Side-chain replacements in a nanobody against nitrile hydratase subunit beta

The target is nitrile hydratase subunit beta from Hyphomicrobiales, or possibly one domain of it. The nanobody's site is a mostly helical surface, edged by short loops, that mixes charged, polar and nonpolar side chains.

Target sequence: MNTANLQLEGLLMAIAGLNQMLVAKGVVSVEEIDKCLARSEQTVLGDDRVVEDLSPANRDAIAFPARLLRLANNMSDAAGTPSFAELARMVGETKGPDNDQL

Starting nanobody: EVQLVESGGGVVQPGGSLRLSCAASGSSISLYTVYWYRQAAGIERELIAYILHDGIRLYVDSVKGRFTISRDNSENTMYLQMNSLRAEDTGLYYCAARINDSSDRRIYWGQGTLVTVSS

The predicted pose of the binder on its target:
Amino acid sequence: MNTANLQLEGLLMAIAGLNQMLVAKGVVSVEEIDKCLARSEQTVLGDDRVVEDLSPANRDAIAFPARLLRLANNMSDAAGTPSFAELARMVGETKGPDNDQL
Amino acid sequence: EVQLVESGGGVVQPGGSLRLSCAASGSSISLYTVYWYRQAAGIERELIAYILHDGIRLYVDSVKGRFTISRDNSENTMYLQMNSLRAEDTGLYYCAARINDSSDRRIYWGQGTLVTVSS
């Protein structure tokens, strides 16, 4: 058991909960949060000092928090937020915020 | 306020293609984030793709590279092009929409369209 991984899980789910509260109170929209998280993802992937020396697996790791929080944000409703395990399983399935439109 | 009607589901062999449509009425689809969910038997609905009102898209890995979400605001319709279909893609596909407005969190759902991928 890795204590740091458990602390990261707890932190990410706390942030997901705060985002849901802000949306519920009408402070920001779901799309505004998604755009913020997409920008955060682009920033960590675009920083040459951080990303240029990283393996593909490490690039996925640095982007993992933003990708997980984007899924949590869009999948949440009044009934709740998906579990960390479900969100984490799906994160390897989302890469980059860019349009896939032709 | 928006009403959504899916169509285009059917039976297809593995490796085949289908194009799902989600026709909107009562409001312009351009005001919404639009989602595709799918639900396999015995499983909760899961989000598979979405497109923000300004065109930013996201796909889960299980469909990325095979599915393409798009929107035609002049037709008030969203689409899901599904290629290279697999048996695990079988399920009920739902279109959903949430208005891009911080005061309204409601999700409007379509009725679903069935996709069956059988060998």

Every structure and every effect on binding described here is computed rather than measured. Residues are numbered sequentially along each chain, without an antibody numbering scheme.

(1) What does L52H, in the nanobody's CDR2, do to the starting design? The variant is predicted to bind far worse. Leu52 lies against the target's Glu31, Asp34 and Lys35, whereas with histidine the nanobody has no reliable placement. Charged residues have nonpolar carbons behind their tips, and these probably suit leucine better than they suit a rigid, polar ring.

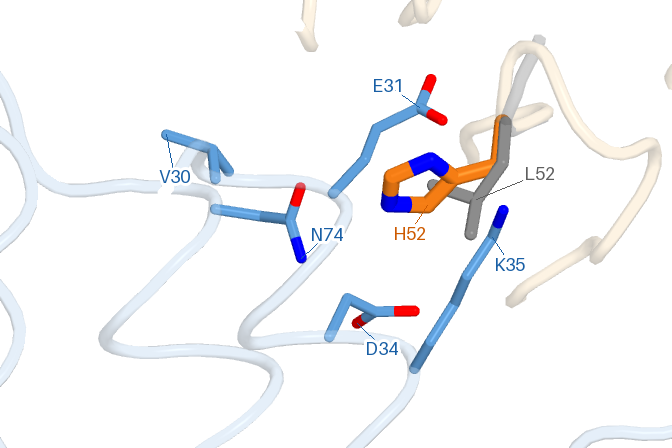
L52H is laid onto the earlier design's pose near target Glu31, Asp34 and Lys35, with the old side chain gray, the new one orange and the target's residues blue. Throughout, dashed lines are the polar contacts of just the one model drawn; a bond that most other predictions lack is treated as absent in the text.

(2) How does L52N compare with the start? It too is predicted to bind far worse, and its position on the target is uncertain. Asparagine is close to leucine in shape but ends in a polar amide. This suggests that the contact with target Glu31, Asp34 and Lys35 depends on a hydrophobic side chain.

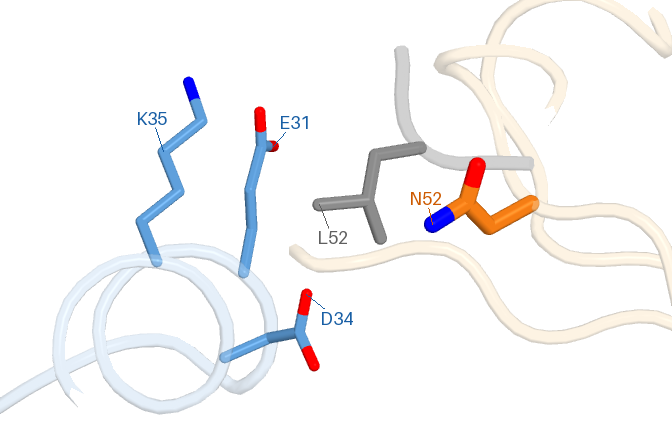
L52N is shown with target Glu31, Asp34 and Lys35.

(3) What follows from L52A? Predicted binding is worse than for the start, though the drop is smaller than with histidine or asparagine. No dependable model of the complex emerges. Alanine presumably gives up much of leucine's reach toward the target helix, but avoids the added cost of burying a polar group. Leu52 stays.

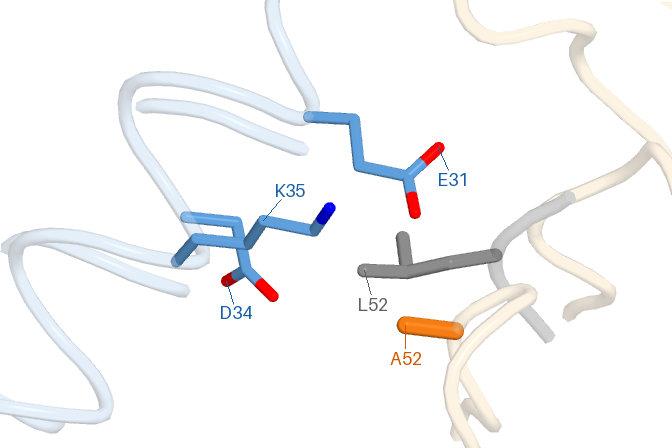
L52A appears beside target Glu31, Asp34 and Lys35.

(4) How does the start respond to Y50T, also in CDR2? It is predicted to bind far worse. Tyr50 rests against target Asp34 and Asn74 and hydrogen-bonds to both, bridging two helical segments. The threonine variant cannot be placed with confidence. Its side chain still has a hydroxyl, but is probably too short to span that gap.

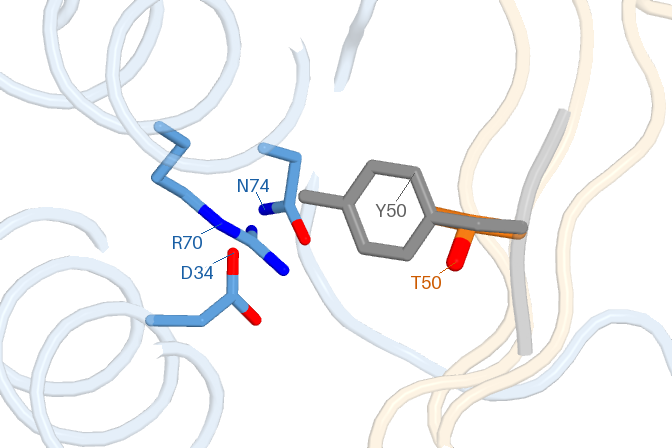
Y50T is laid onto the earlier design's pose, with target Asp34, Arg70 and Asn74.

(5) What is the effect of Y32D in CDR1? This variant is predicted to bind worse than the start. Tyr32 only grazes target Glu31, and the aspartate version has no settled pose, so the contacts explain little. A new negative charge near Glu31 may be unfavorable, or the tyrosine may help shape its own loop.

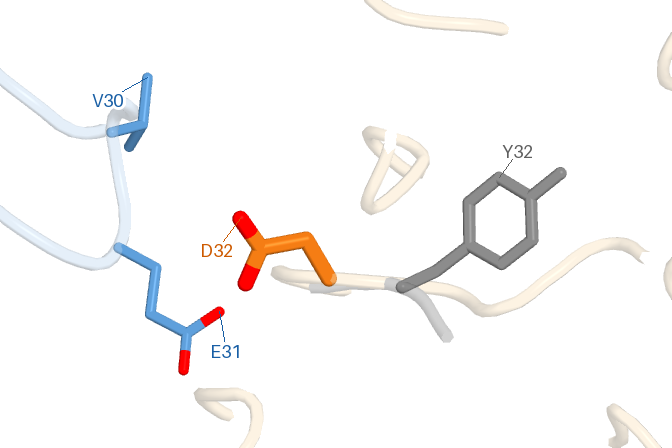
Y32D is shown near target Val30 and Glu31.

(6) Where does Y35L rank against the start? Far worse binding is predicted. Tyr35, in CDR1, presses on target Asn74 and forms a hydrogen bond with it, while the leucine variant yields no trustworthy complex. Leucine lacks both the hydroxyl and the flat ring, and either loss could matter.

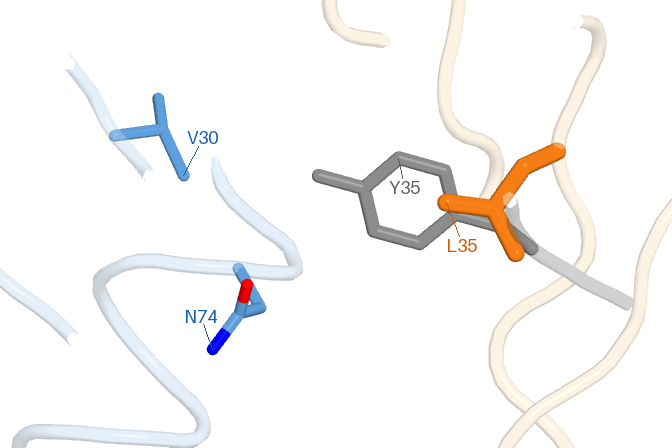
Y35L appears with target Val30 and Asn74.

(7) What happens with H53S in CDR2? The variant is predicted to bind better and becomes the best design so far. His53 leans on target Glu31 and hydrogen-bonds to it through both backbone and side chain. Ser53 gives up the packing but keeps both kinds of bond, and the nanobody's Asn100 gains a hydrogen bond to Glu31. The smaller residue may let the glutamate settle more comfortably among its partners.

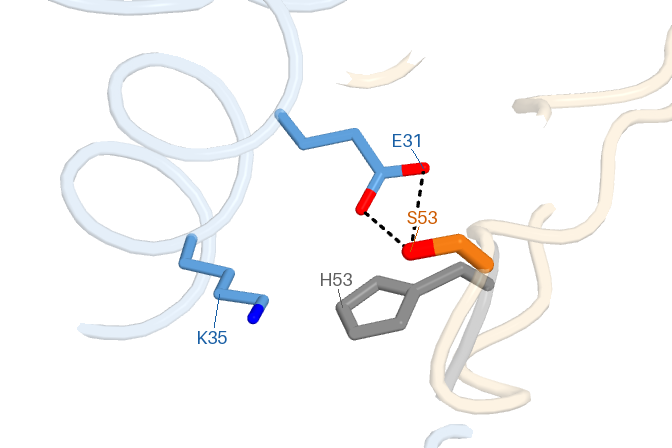
H53S is shown with target Glu31 and Lys35.

(8) With Ser53 carried forward, how does Y50T fare? It is predicted to bind far worse than the best design so far. As before, removing the tyrosine that links target Asp34 and Asn74 leaves the complex poorly defined. That link appears to matter whether nanobody position 53 holds histidine or serine.

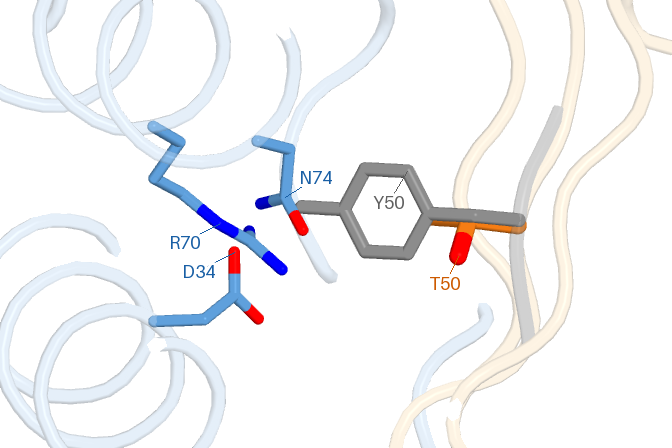
Y50T is laid onto the pose of the Ser53 design, beside target Asp34, Arg70 and Asn74.

(9) What does S53K do to the best design so far? The prediction is for far worse binding. Ser53 hydrogen-bonds to target Glu31, and with lysine no reliable pose is found. Opposite charges help only if they can meet in a suitable geometry, and lysine is probably too long for a partner held so close to the nanobody's backbone.

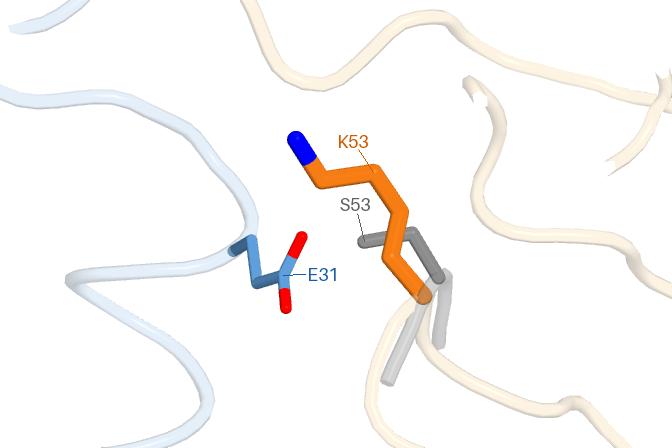
S53K appears next to target Glu31.

(10) How does R57K, further along CDR2, turn out? It is predicted to bind better, so Lys57 joins Ser53 in the best design so far. Arg57 has no lasting contact with the target, whereas Lys57 makes a hydrogen bond from its backbone to target Arg70. Since the charge is unchanged and the bond does not use the lysine side chain, the benefit may come from a small adjustment of the loop.

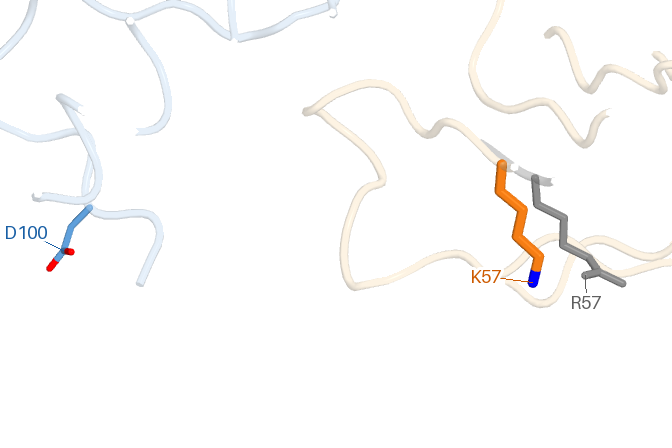
R57K is shown with target Asp100.

(11) What comes of L58V, one position along? This variant is predicted to bind better, and Val58 is carried forward with Ser53 and Lys57. Leu58 sits against target Arg70 and Leu71, while valine only brushes target Asp34 and Arg70. Elsewhere, the nanobody's framework residues Tyr37, Glu46 and Leu47 gain contacts with target Met75, Met90 and Leu71, respectively. Its Glu46 loses a salt bridge to target Arg89, and its Leu52 loses touch with target Asp34. A plausible reading is that the shorter side chain lets the framework settle onto a nonpolar patch, which outweighs those losses.

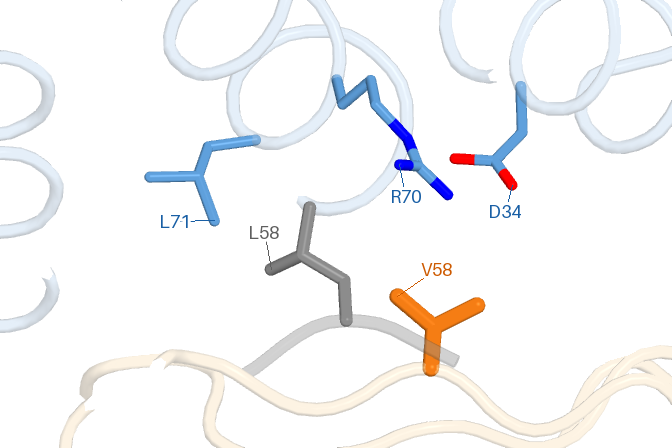
L58V appears with target Asp34, Arg70 and Leu71.

(12) How does T33P in CDR1 affect the best design so far? It is predicted to bind far worse. Thr33 both touches target Glu31 and hydrogen-bonds to it, and proline keeps only the touch. Other contacts shift in both directions: for example, nanobody Glu46 regains its salt bridge to target Arg89, while nanobody Leu47 parts from target Leu71. Proline has neither a hydroxyl nor a backbone NH, so the missing bond to Glu31 is a likely cause, perhaps along with backbone strain.

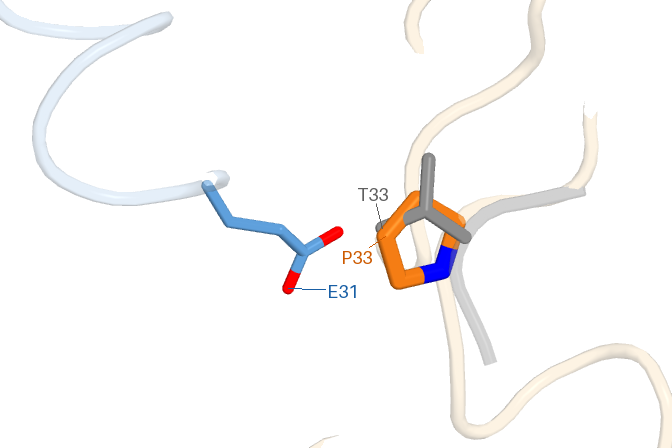
T33P is shown beside target Glu31.

(13) What does K57T change? Predicted binding is about the same, and Lys57 is retained. With Val58 present, neither lysine nor threonine holds a steady contact with the target, which fits a fairly tolerant position. The salt bridge between nanobody Glu46 and target Arg89 returns without evident benefit.

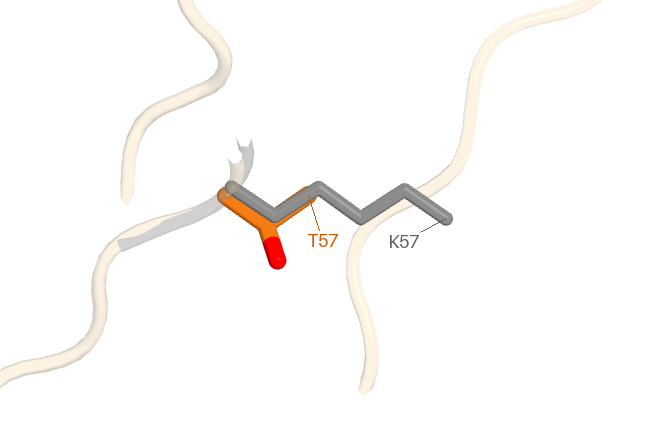
K57T is shown with no target residue close enough to draw.

(14) Where does D101S, in CDR3, leave the design? It is predicted to bind about as well as the best design so far, which keeps Asp101. The aspartate has no persistent partner on the target. Serine makes a glancing contact with target Ser29 while the nanobody's Ser102 stops packing against that residue, apparently an exchange of little consequence.

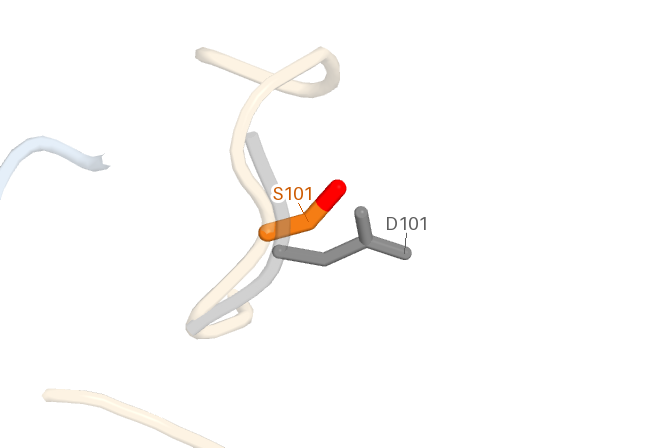
D101S appears without any target residue near enough to include.

(15) What is the result of Y35D? The variant is predicted to bind far worse than the best design so far. Tyr35 lies against target Asn74 and hydrogen-bonds to it, but with aspartate the nanobody's placement becomes uncertain. Taken with Y35L, this suggests that neither a nonpolar nor a short polar side chain can supply tyrosine's combination of reach, ring and hydroxyl.

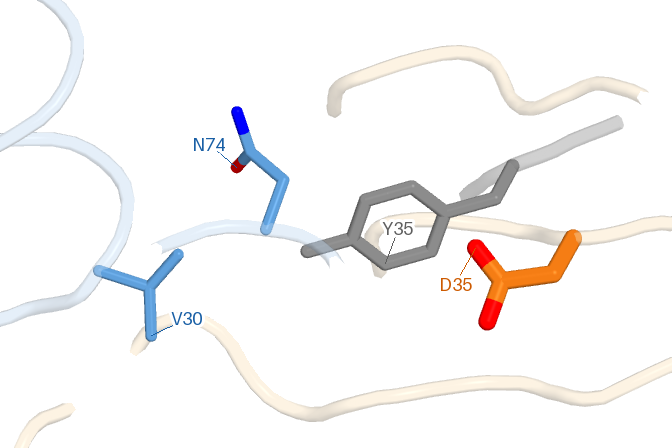
Y35D is shown with target Val30 and Asn74.

(16) How does T33Q compare with the best design so far? Binding is predicted to be far worse. Glutamine lies against target Val30 and Glu31 but does not reproduce threonine's hydrogen bond to Glu31, and nanobody Ser102 loses its bond to the backbone of target Gly26. Proline and glutamine both keep contact with Glu31 while losing the bond, which points to threonine's closely placed hydroxyl as the important feature.

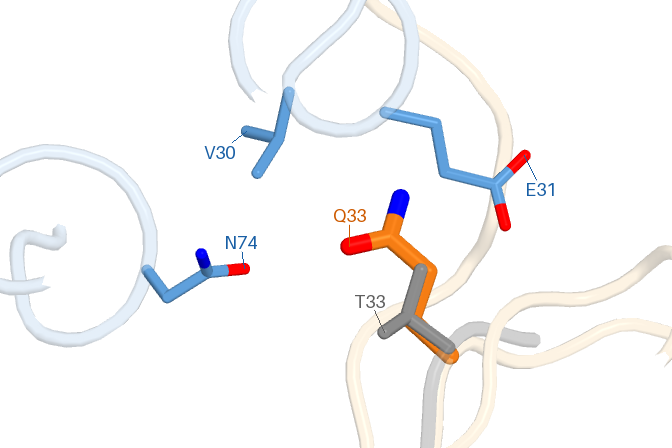
T33Q appears with target Val30, Glu31 and Asn74.

The best design overall is H53S/R57K/L58V. It is predicted to bind far better than the start, and its modelled interface carries moderate confidence.

Final nanobody: EVQLVESGGGVVQPGGSLRLSCAASGSSISLYTVYWYRQAAGIERELIAYILSDGIKVYVDSVKGRFTISRDNSENTMYLQMNSLRAEDTGLYYCAARINDSSDRRIYWGQGTLVTVSS

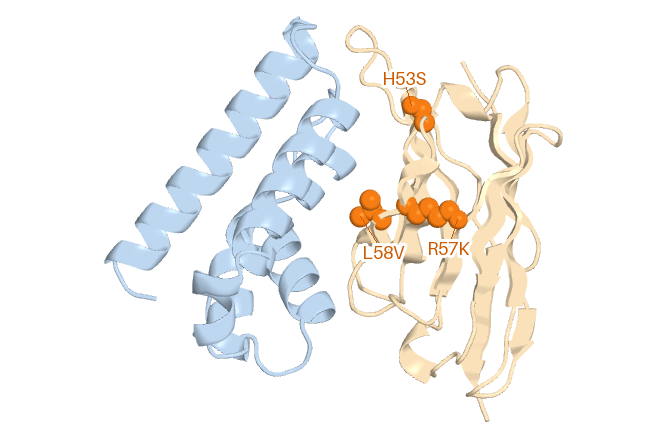
The whole final complex is shown with the target pale blue, the nanobody pale orange and the side chains of H53S/R57K/L58V as orange spheres.

Against this target, the predictions favor short hydrogen-bond donors around its Glu31, supplied by the nanobody's Thr33, Ser53 and Asn100. They favor tyrosines at nanobody positions 35 and 50 to reach target Asn74, with Tyr50 also engaging target Asp34, and a hydrophobic leucine at 52 against target Glu31 and Lys35. At nanobody position 58, the smaller valine is preferred to leucine and comes with more framework packing on target Leu71, Met75 and Met90. Nanobody positions 57 and 101 allow more freedom: lysine ranks above arginine and about level with threonine at 57, and aspartate and serine are comparable at 101.

The predictions argue against shortening either of those tyrosines, making nanobody position 52 polar or very small, and placing proline or glutamine at 33, aspartate at 32 or lysine at 53. Even on this highly charged surface, they favor side chains of suitable length and hydrogen-bond geometry over simply adding an opposite charge.